# Substitutions in a minibinder against 8-oxo-dGTP diphosphatase

Target, 8-oxo-dGTP diphosphatase from Micrococcales: MTVVAALLVDDLVRPTRLLAARRSAPPELAGCWEFPGGKVEPGEDLVQALRRELREELGTELTLGDRLPAPHEEGWPLTGAWRMHLWWAVPQHRPEPLEDHDALRWLAPEDLHSVPWLRTNVAIVTAVAQRMLAG

Starting minibinder: NEEDEEDEDLIEQIEIALEEIKKAAKEPKTPKEIKKFAKAIRNVMRNFEEDIEDEDEEVEKYAEELIDEMLDVEENIKKRSEN

Predicted starting complex, target first:
């Protein structure tokens, strides 16, 4: 069970800002922040799913970077058997919250934890922040 | 049972975050980078402390031990800049 998401940044070489997206639904998750993305559909590979989701949710195409290394081959653990794979990317157009989100916020890496991320995303946010700070 | 699975999910998330913090702490850092890193660690600790408040006592105790390890990393990294 696979989810894909984008680490949307200002620059692939020296990222200084990352886009966080606040969920508008379902009611129990509304107001929590996440990496934009979604579930892989039948017949899609991971990058196809990623490009489709970002087009649908934020109205943008992607300049795609590397995949974020995960602690396991099957990806970053989420609830239950769900696993997430993430790619660094730069949006080719200004992102707009078209579906599933009601706010977008560009955050510096030291401030990434200043918004209430989905519980299952906090470890990923930690890894992302540390990689951006190292750089 | 769902509660037990959720507790294991929380502990796993804390363990992964701690390991990422430890890995990052090994890299050379300027004083400015140390300040940003320490702030990021404090924010991670606060987020997890809020999540463990309603957990079972054994889960809460273990989670607090892991968070204390994050505090140790923060304290040690800050000492590098105080030479």
């Amino acid at each position: 069970m696979t989810v894909v998401a984008a680490l949307l940044v200002d620059d692939l070489v020296r990222p200084t800002r990352l886009l966080a997206a606040r969920r508008s639904a379902p009611p129990e998750l509304a107001g929590c922040w996440e990496f934009p993305g979604g579930k892989v559909e039948p017949g899609e590979d991971l990058v196809q799913a990623l490009r489709r989701e970002l087009r649908e949710e934020l109205g943008t195409e992607l300049t795609l970077g590397d995949r974020l290394p995960a602690p396991h081959e099957e990806g970053w653990p989420l609830t239950g058997a769900w696993r997430m794979h993430l790619w660094w990317a730069v949006p080719q157009h200004r992102p707009e919250p078209l579906e599933d989100h009601d706010a977008l916020r560009w955050l510096a890496p030291e401030d990434l934890h200043s918004v209430p991320w989905l519980r299952t995303n906090v470890a990923i946010v930690t890894a992302v922040a540390q990689r951006m700070l190292a750089g | 049972n769902e509660e037990d699975e959720e507790d294991e999910d929380l502990i796993e998330q804390i363990e992964i975050a701690l390991e990422e913090i430890k890995k990052a702490a090994k890299e050379p850092k300027t004083p400015k980078e140390i300040k940003k890193f320490a702030k990021a660690i404090r924010n991670v600790m606060r987020n997890f402390e809020e999540d463990i408040e309603d957990e079972d006592e054994e889960v809460e105790k273990y989670a607090e031990e892991l968070i204390d390890e994050m505090l140790d990393v923060e304290e040690n990294i800050k000492k590098r800049s105080e030479n």

The site on the target comprises a helical stretch from R119 to L133, a strand from W76 to T79, and nearby loops, including P109 to H113. The binder's first helix lies against the strand and the helical stretch, while its second reaches the loop around H113. All structures and outcomes here are computed rather than measured.

## Trial 1

Q: Binder D9 grazes the target's L78, T79 and G80, and binder A24 rests against target Q130. What do D9E and A24G do?

A: Predicted affinity rises sharply, and both are kept. E9 lies against target T79 and hydrogen-bonds to the G80 backbone, while G24 only brushes Q130. Glutamate's extra reach may help, though its share is not isolated.

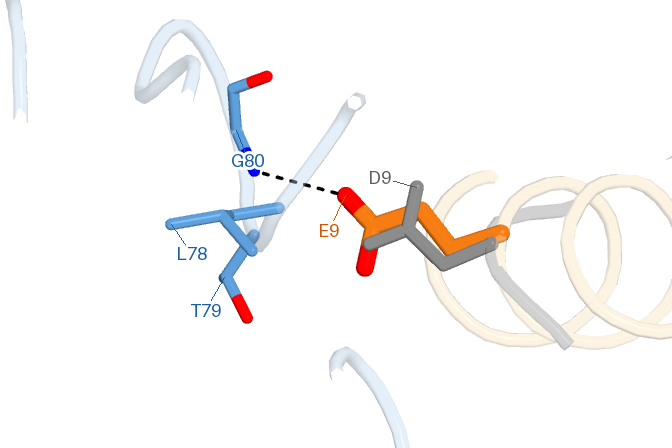
D9E beside target L78, T79 and G80, with the old side chain gray, the new one orange and target residues blue. Only one of the repeated predictions is pictured each time, with dashes for its possible hydrogen bonds; only those that persist from model to model count as bonds in the text.

## Trial 2

Q: Binder K36 touches the target's L133 and forms a salt bridge with E110, while binder F48 meets target V122. How do K36R and F48L fare?

A: The pair scores above the best design so far and is adopted. Both new residues keep the old contacts. The gain may be indirect, as binder Q13 adds hydrogen bonds to the target backbone at T120, V122 and A123.

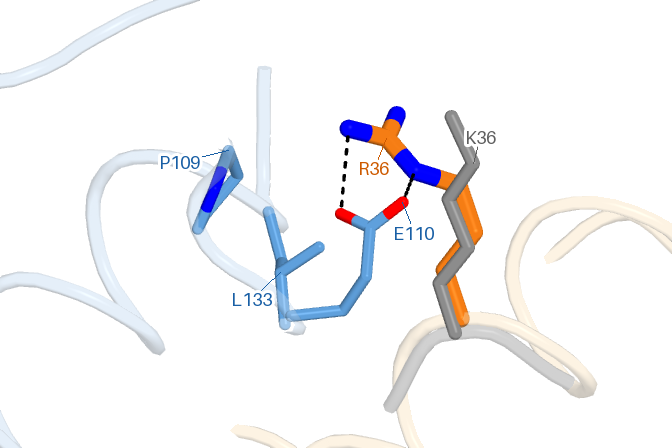
K36R with target P109, E110 and L133.

## Trial 3

Q: Binder E12 leans on the target's P77, and binder L48 on V122. What follows from E12A and L48F?

A: The modelled interaction gets much weaker, so neither stays. F48 still meets target V122, but A12 has no steady partner, and binder Q13 loses its bond to the P77 backbone. Alanine may be too short to support this edge.

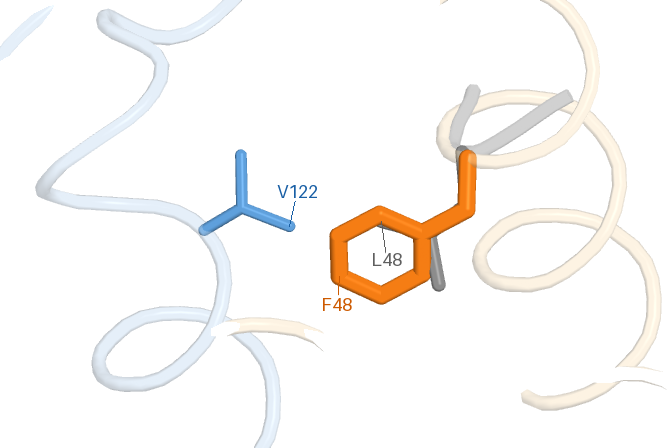
L48F with target V122.

## Trial 4

Q: Binder L10 skims the target's R119, and binder E27, in a loop, has no steady contact. What about L10Y with E27V?

A: This variant is far inferior by the score and is dropped. Y10 contacts target R119 and V122, while V27 stays unengaged. Binder E12 loses target P77 and binder Q13 its bond to V122, so the ring may disturb its neighbours.

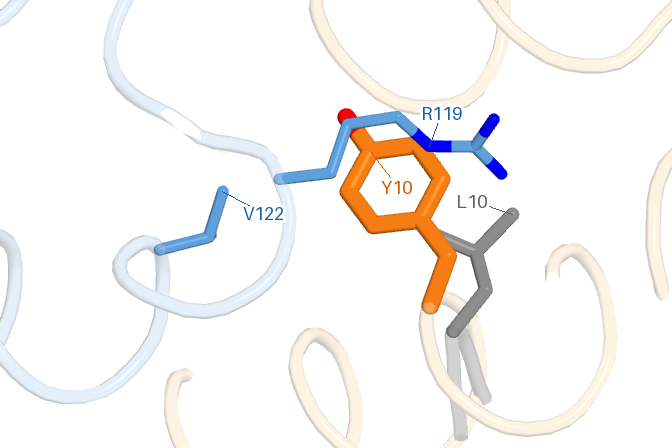
L10Y with target R119 and V122.

## Trial 5

Q: Binder A17 sits against the target's T126, and binder V44 against H113. What happens with A17V and V44L?

A: Predicted affinity falls, and the pair is set aside. L44 keeps the H113 contact, and V17 adds target V122 and A123. However, binder Q13 loses its bonds to target T120, V122 and A123, perhaps because branched valine props the helices apart.

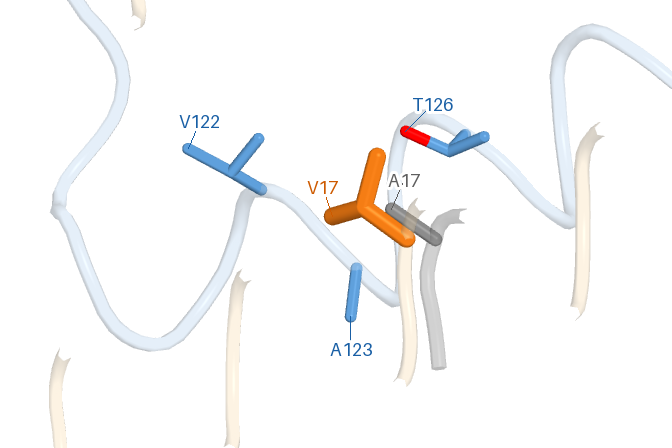
A17V with target V122, A123 and T126.

## Trial 6

Q: Binder E20 touches the target's A127, and binder L48 touches V122. What is the effect of E20P and L48D?

A: They are predicted to be severely damaging and are discarded. The binder cannot be placed reliably, so its contacts are unknown. Proline tends to break helices, and aspartate puts charge beside a nonpolar valine; either could be responsible.

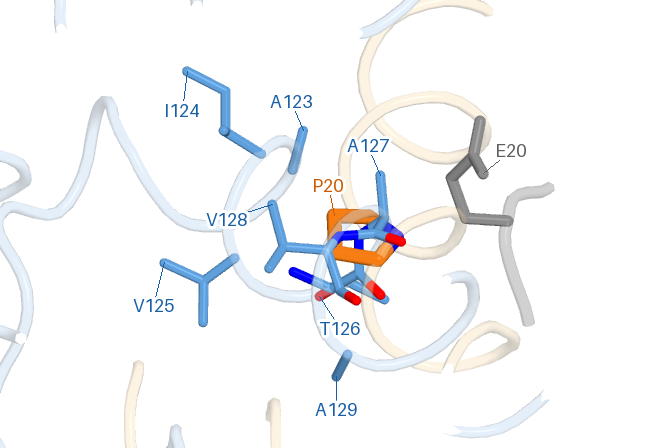
E20P laid onto the earlier design's pose, with target residues A123 to A129.

## Trial 7

Q: Binder A17 and E20 meet the target's T126 and A127, respectively. How do A17D and E20S compare?

A: The variant scores far below the best design so far and is not kept. No dependable binding arrangement emerges. Aspartate may be costly to bury against the target helix, and both new residues favor helices less than the old ones.

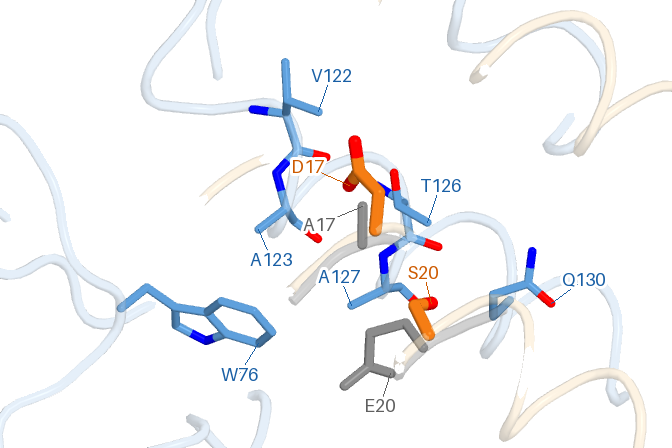
E20S and A17D laid onto the earlier design's pose, with target W76, V122, A123, T126, A127 and Q130.

## Trial 8

Q: Binder E20 contacts the target's A127, and binder D51 lies against R119. What comes of E20Y and D51E?

A: The modelled interaction gets stronger, and both carry forward. Y20 spans target W76 and A127, while E51 forms a salt bridge with R119. An aromatic ring on a nonpolar patch and a longer acid reaching arginine are both plausible contributors.

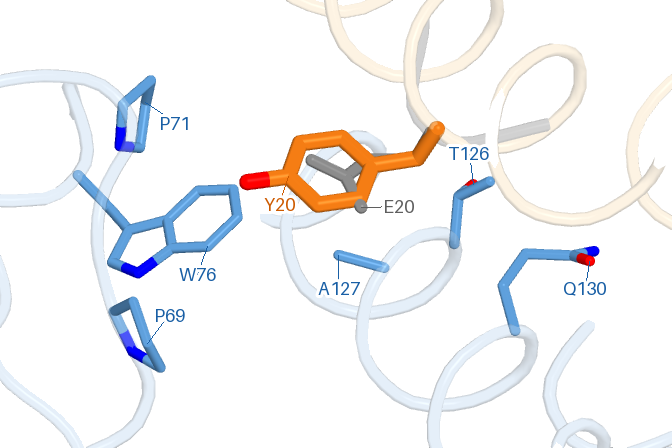
E20Y with target P69, P71, W76, T126, A127 and Q130.

## Trial 9

Q: Binder A17 rests on the target's T126, and binder G24 just brushes Q130. What do A17E and G24N bring?

A: Predicted affinity falls steeply, and both are rejected. E17 hydrogen-bonds to target T126, and N24 to Q130. Yet binder E9, E12 and Q13 lose contacts with target G80 and P77, suggesting that the added bulk levers the helix off the strand.

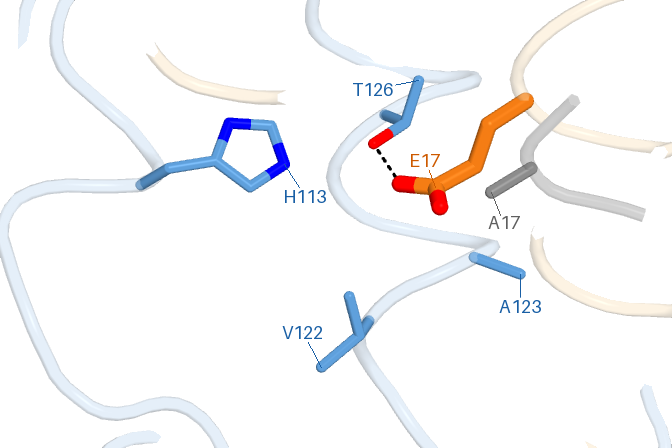
A17E with target H113, V122, A123 and T126.

## Trial 10

Q: Binder R36 pairs with the target's E110 and touches L133, while binder F37 meets Q130. How does the design respond to R36F and F37Y?

A: It is markedly inferior by the score, and neither is retained. F36 spreads onto target H113, T126 and A129, and Y37 hydrogen-bonds to Q130. But the binder shifts, the E110 salt bridge disappears, and binder Q13 loses bonds to target V122 and A123, losses that probably outweigh the gains.

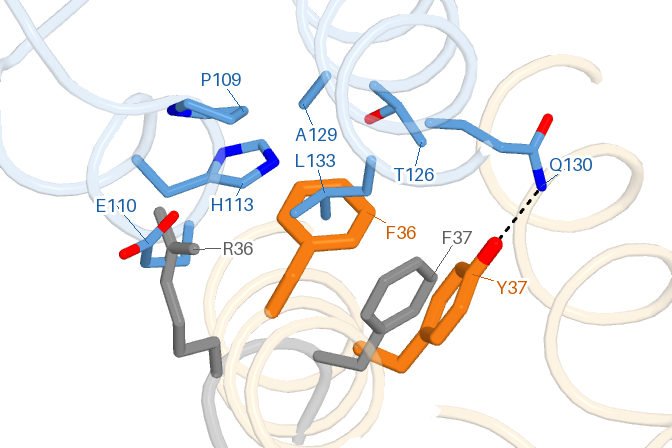
R36F and F37Y, with the old binder laid onto the new pose, near target E110, H113, T126, A129, Q130 and L133.

## Trial 11

Q: Binder A40 touches the target's E110, and binder E55 forms a salt bridge with R119. What results from A40F and E55A?

A: The pair is predicted to be advantageous and joins the design. F40 reaches target E110, H113, T126, A129 and L133, apparently filling space between loop and helix. A55 gives up its salt bridge, which may be affordable because binder E51 still engages R119.

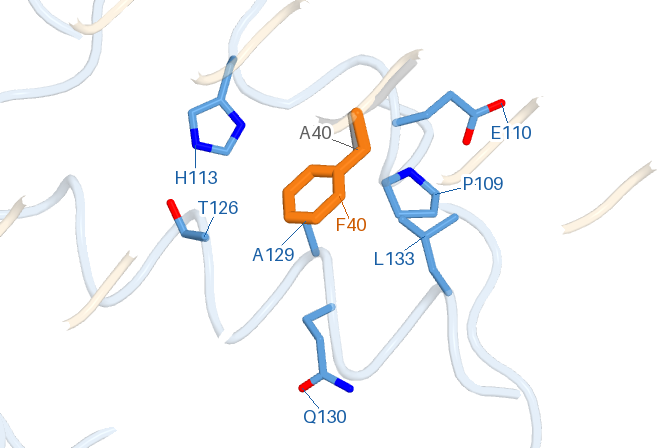
A40F with target E110, H113, T126, A129 and L133.

## Trial 12

Q: Binder Q13 hydrogen-bonds to the target backbone at P77, T120, V122 and A123, while terminal binder N83 has no steady contact. What do Q13S and N83Q do?

A: The modelled interaction gets far weaker, so both are dropped. S13 bonds only to target A123, and Q83 stays unengaged. Serine is probably too short to bridge the target's strand and helix.

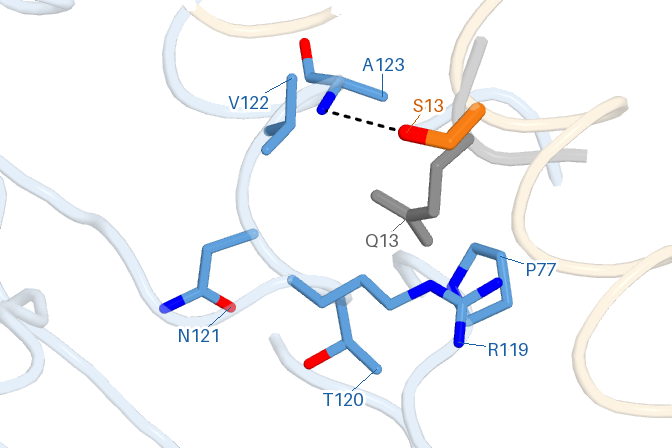
Q13S with target P77 and R119 to A123.

## Trial 13

Q: Binder Q13 makes those same backbone bonds, and binder K39 has a salt bridge to the target's D111. How do Q13V and K39H perform?

A: They score far below the best design so far and are discarded. V13 touches target V122 and A123, but its side chain cannot hydrogen-bond. H39 contacts target E110 and trades the D111 salt bridge for a hydrogen bond. As with serine, losing glutamine's amide is the likely main cost.

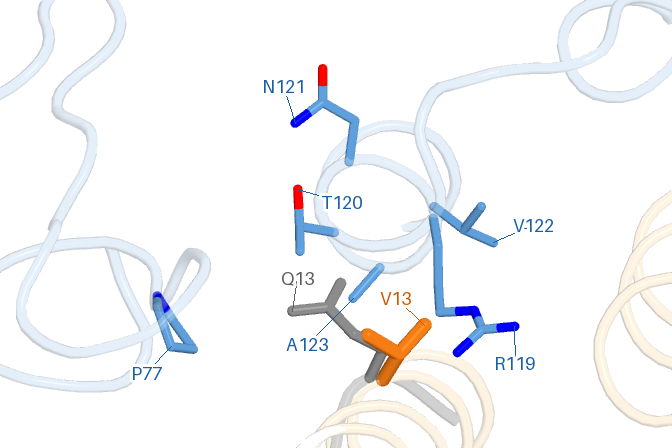
Q13V with target P77 and R119 to A123.

## Trial 14

Q: Binder A17 meets the target's T126, and binder F40 nestles among E110, H113, T126, A129 and L133. What follows from A17N and F40Y?

A: The combination is predicted to be highly damaging and is left behind. The binder's placement becomes uncertain. Tyrosine's hydroxyl may not fit, but every replacement tried at binder position 17 has been larger and has accompanied a decline, so crowding there is also plausible.

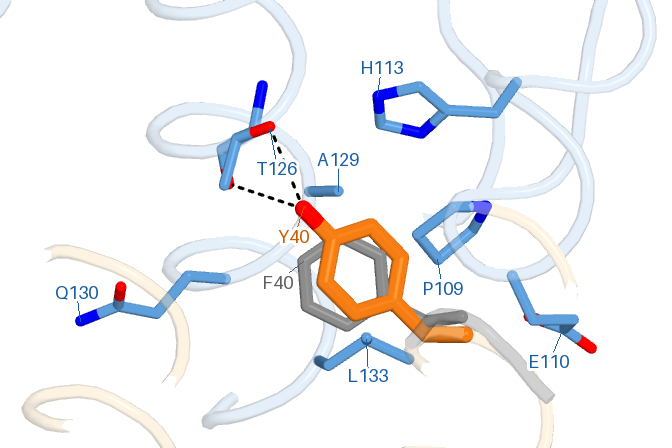
F40Y with target E110, H113, T126, A129 and L133.

## Trial 15

Q: Binder R36 touches the target's L133 and pairs with E110, while binder V44 contacts H113. What happens with R36K and V44L?

A: The variant is superior by the score, and both are kept. K36 retains its neighbours without the salt bridge, and L44 still meets target H113. These contacts do not explain the gain, although elsewhere binder Y20 reaches target T126, and binder K23 and E27 engage Q130. Leucine's success here points to A17V as the likelier problem in trial 5.

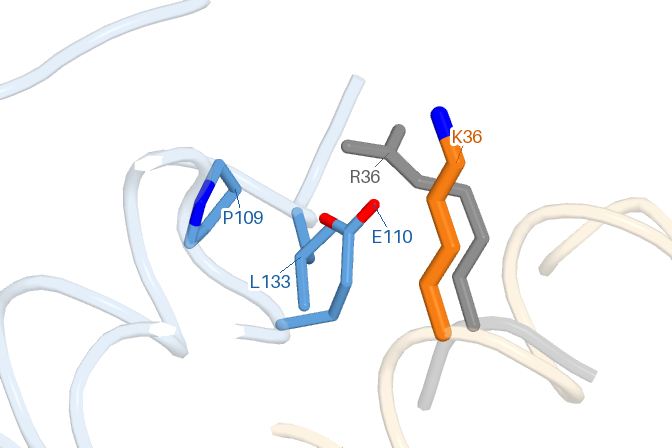
R36K with target P109, E110 and L133.

## Trial 16

Q: Binder N47 hydrogen-bonds to the target's H113, and binder E82, in the third helix, has no steady contact. What do N47Y and E82A change?

A: They are predicted to be tolerated, with about the same score, and the best design so far stands. Y47 lies against target H113 and V122 and bonds to the W117 and R119 backbone, perhaps just offsetting the lost H113 bonds. A82 remains unengaged.

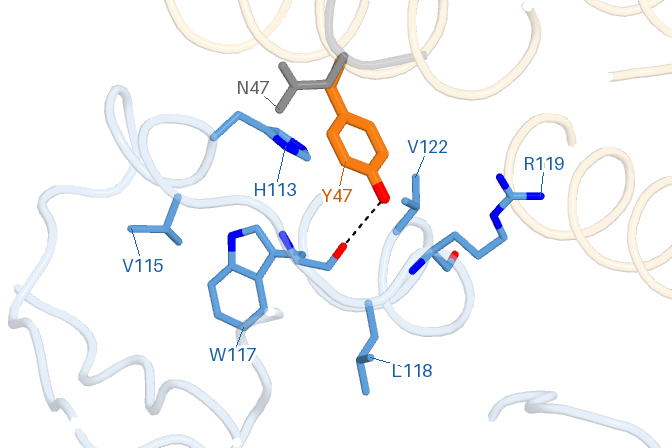
N47Y with target H113, W117, R119 and V122.

## The final design

The overall best comes from trial 15. It carries D9E, E20Y, A24G, A40F, V44L, F48L, D51E and E55A, with lysine restored at position 36. Its modelled interface is confident, and it scores far above the start.

Final sequence: NEEDEEDEELIEQIEIALEYIKKGAKEPKTPKEIKKFAKFIRNLMRNLEEEIEDADEEVEKYAEELIDEMLDVEENIKKRSEN

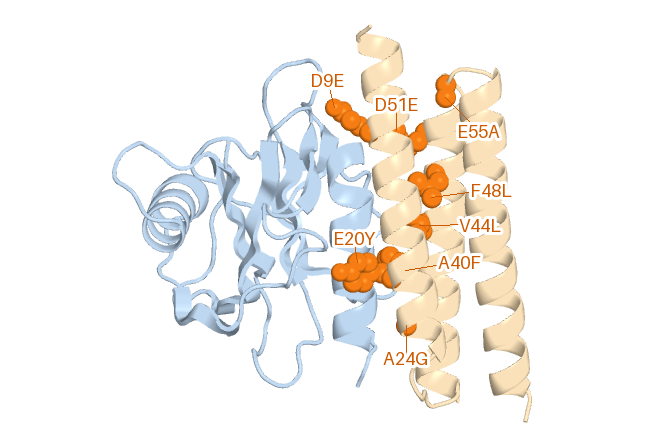
The whole final complex, with the target pale blue, the binder pale orange and side chains that differ from the start as orange spheres.

## What this target wants

Substitutions came in pairs, so individual preferences are inferred. On the binder's first helix, the predictions favor glutamine at 13, bonding to the target backbone at P77, T120, V122 and A123. They also favor glutamates at 9 and 12 along the target strand, small residues at 17 and 24, and tyrosine at 20 against target W76 and A127.

On the second helix, they favor phenylalanine at 40 between the target's H113 and T126, and an aliphatic residue at 44. Charges should complement the target: a basic residue at 36 near E110, lysine at 39 for D111, and glutamate at 51 for R119.

The predictions argue against replacing binder Q13, shortening E12, enlarging A17, putting aromatic rings at 10 or 36, or placing proline within the first helix. Added contacts tend not to pay when they come at the expense of Q13's hydrogen bonds.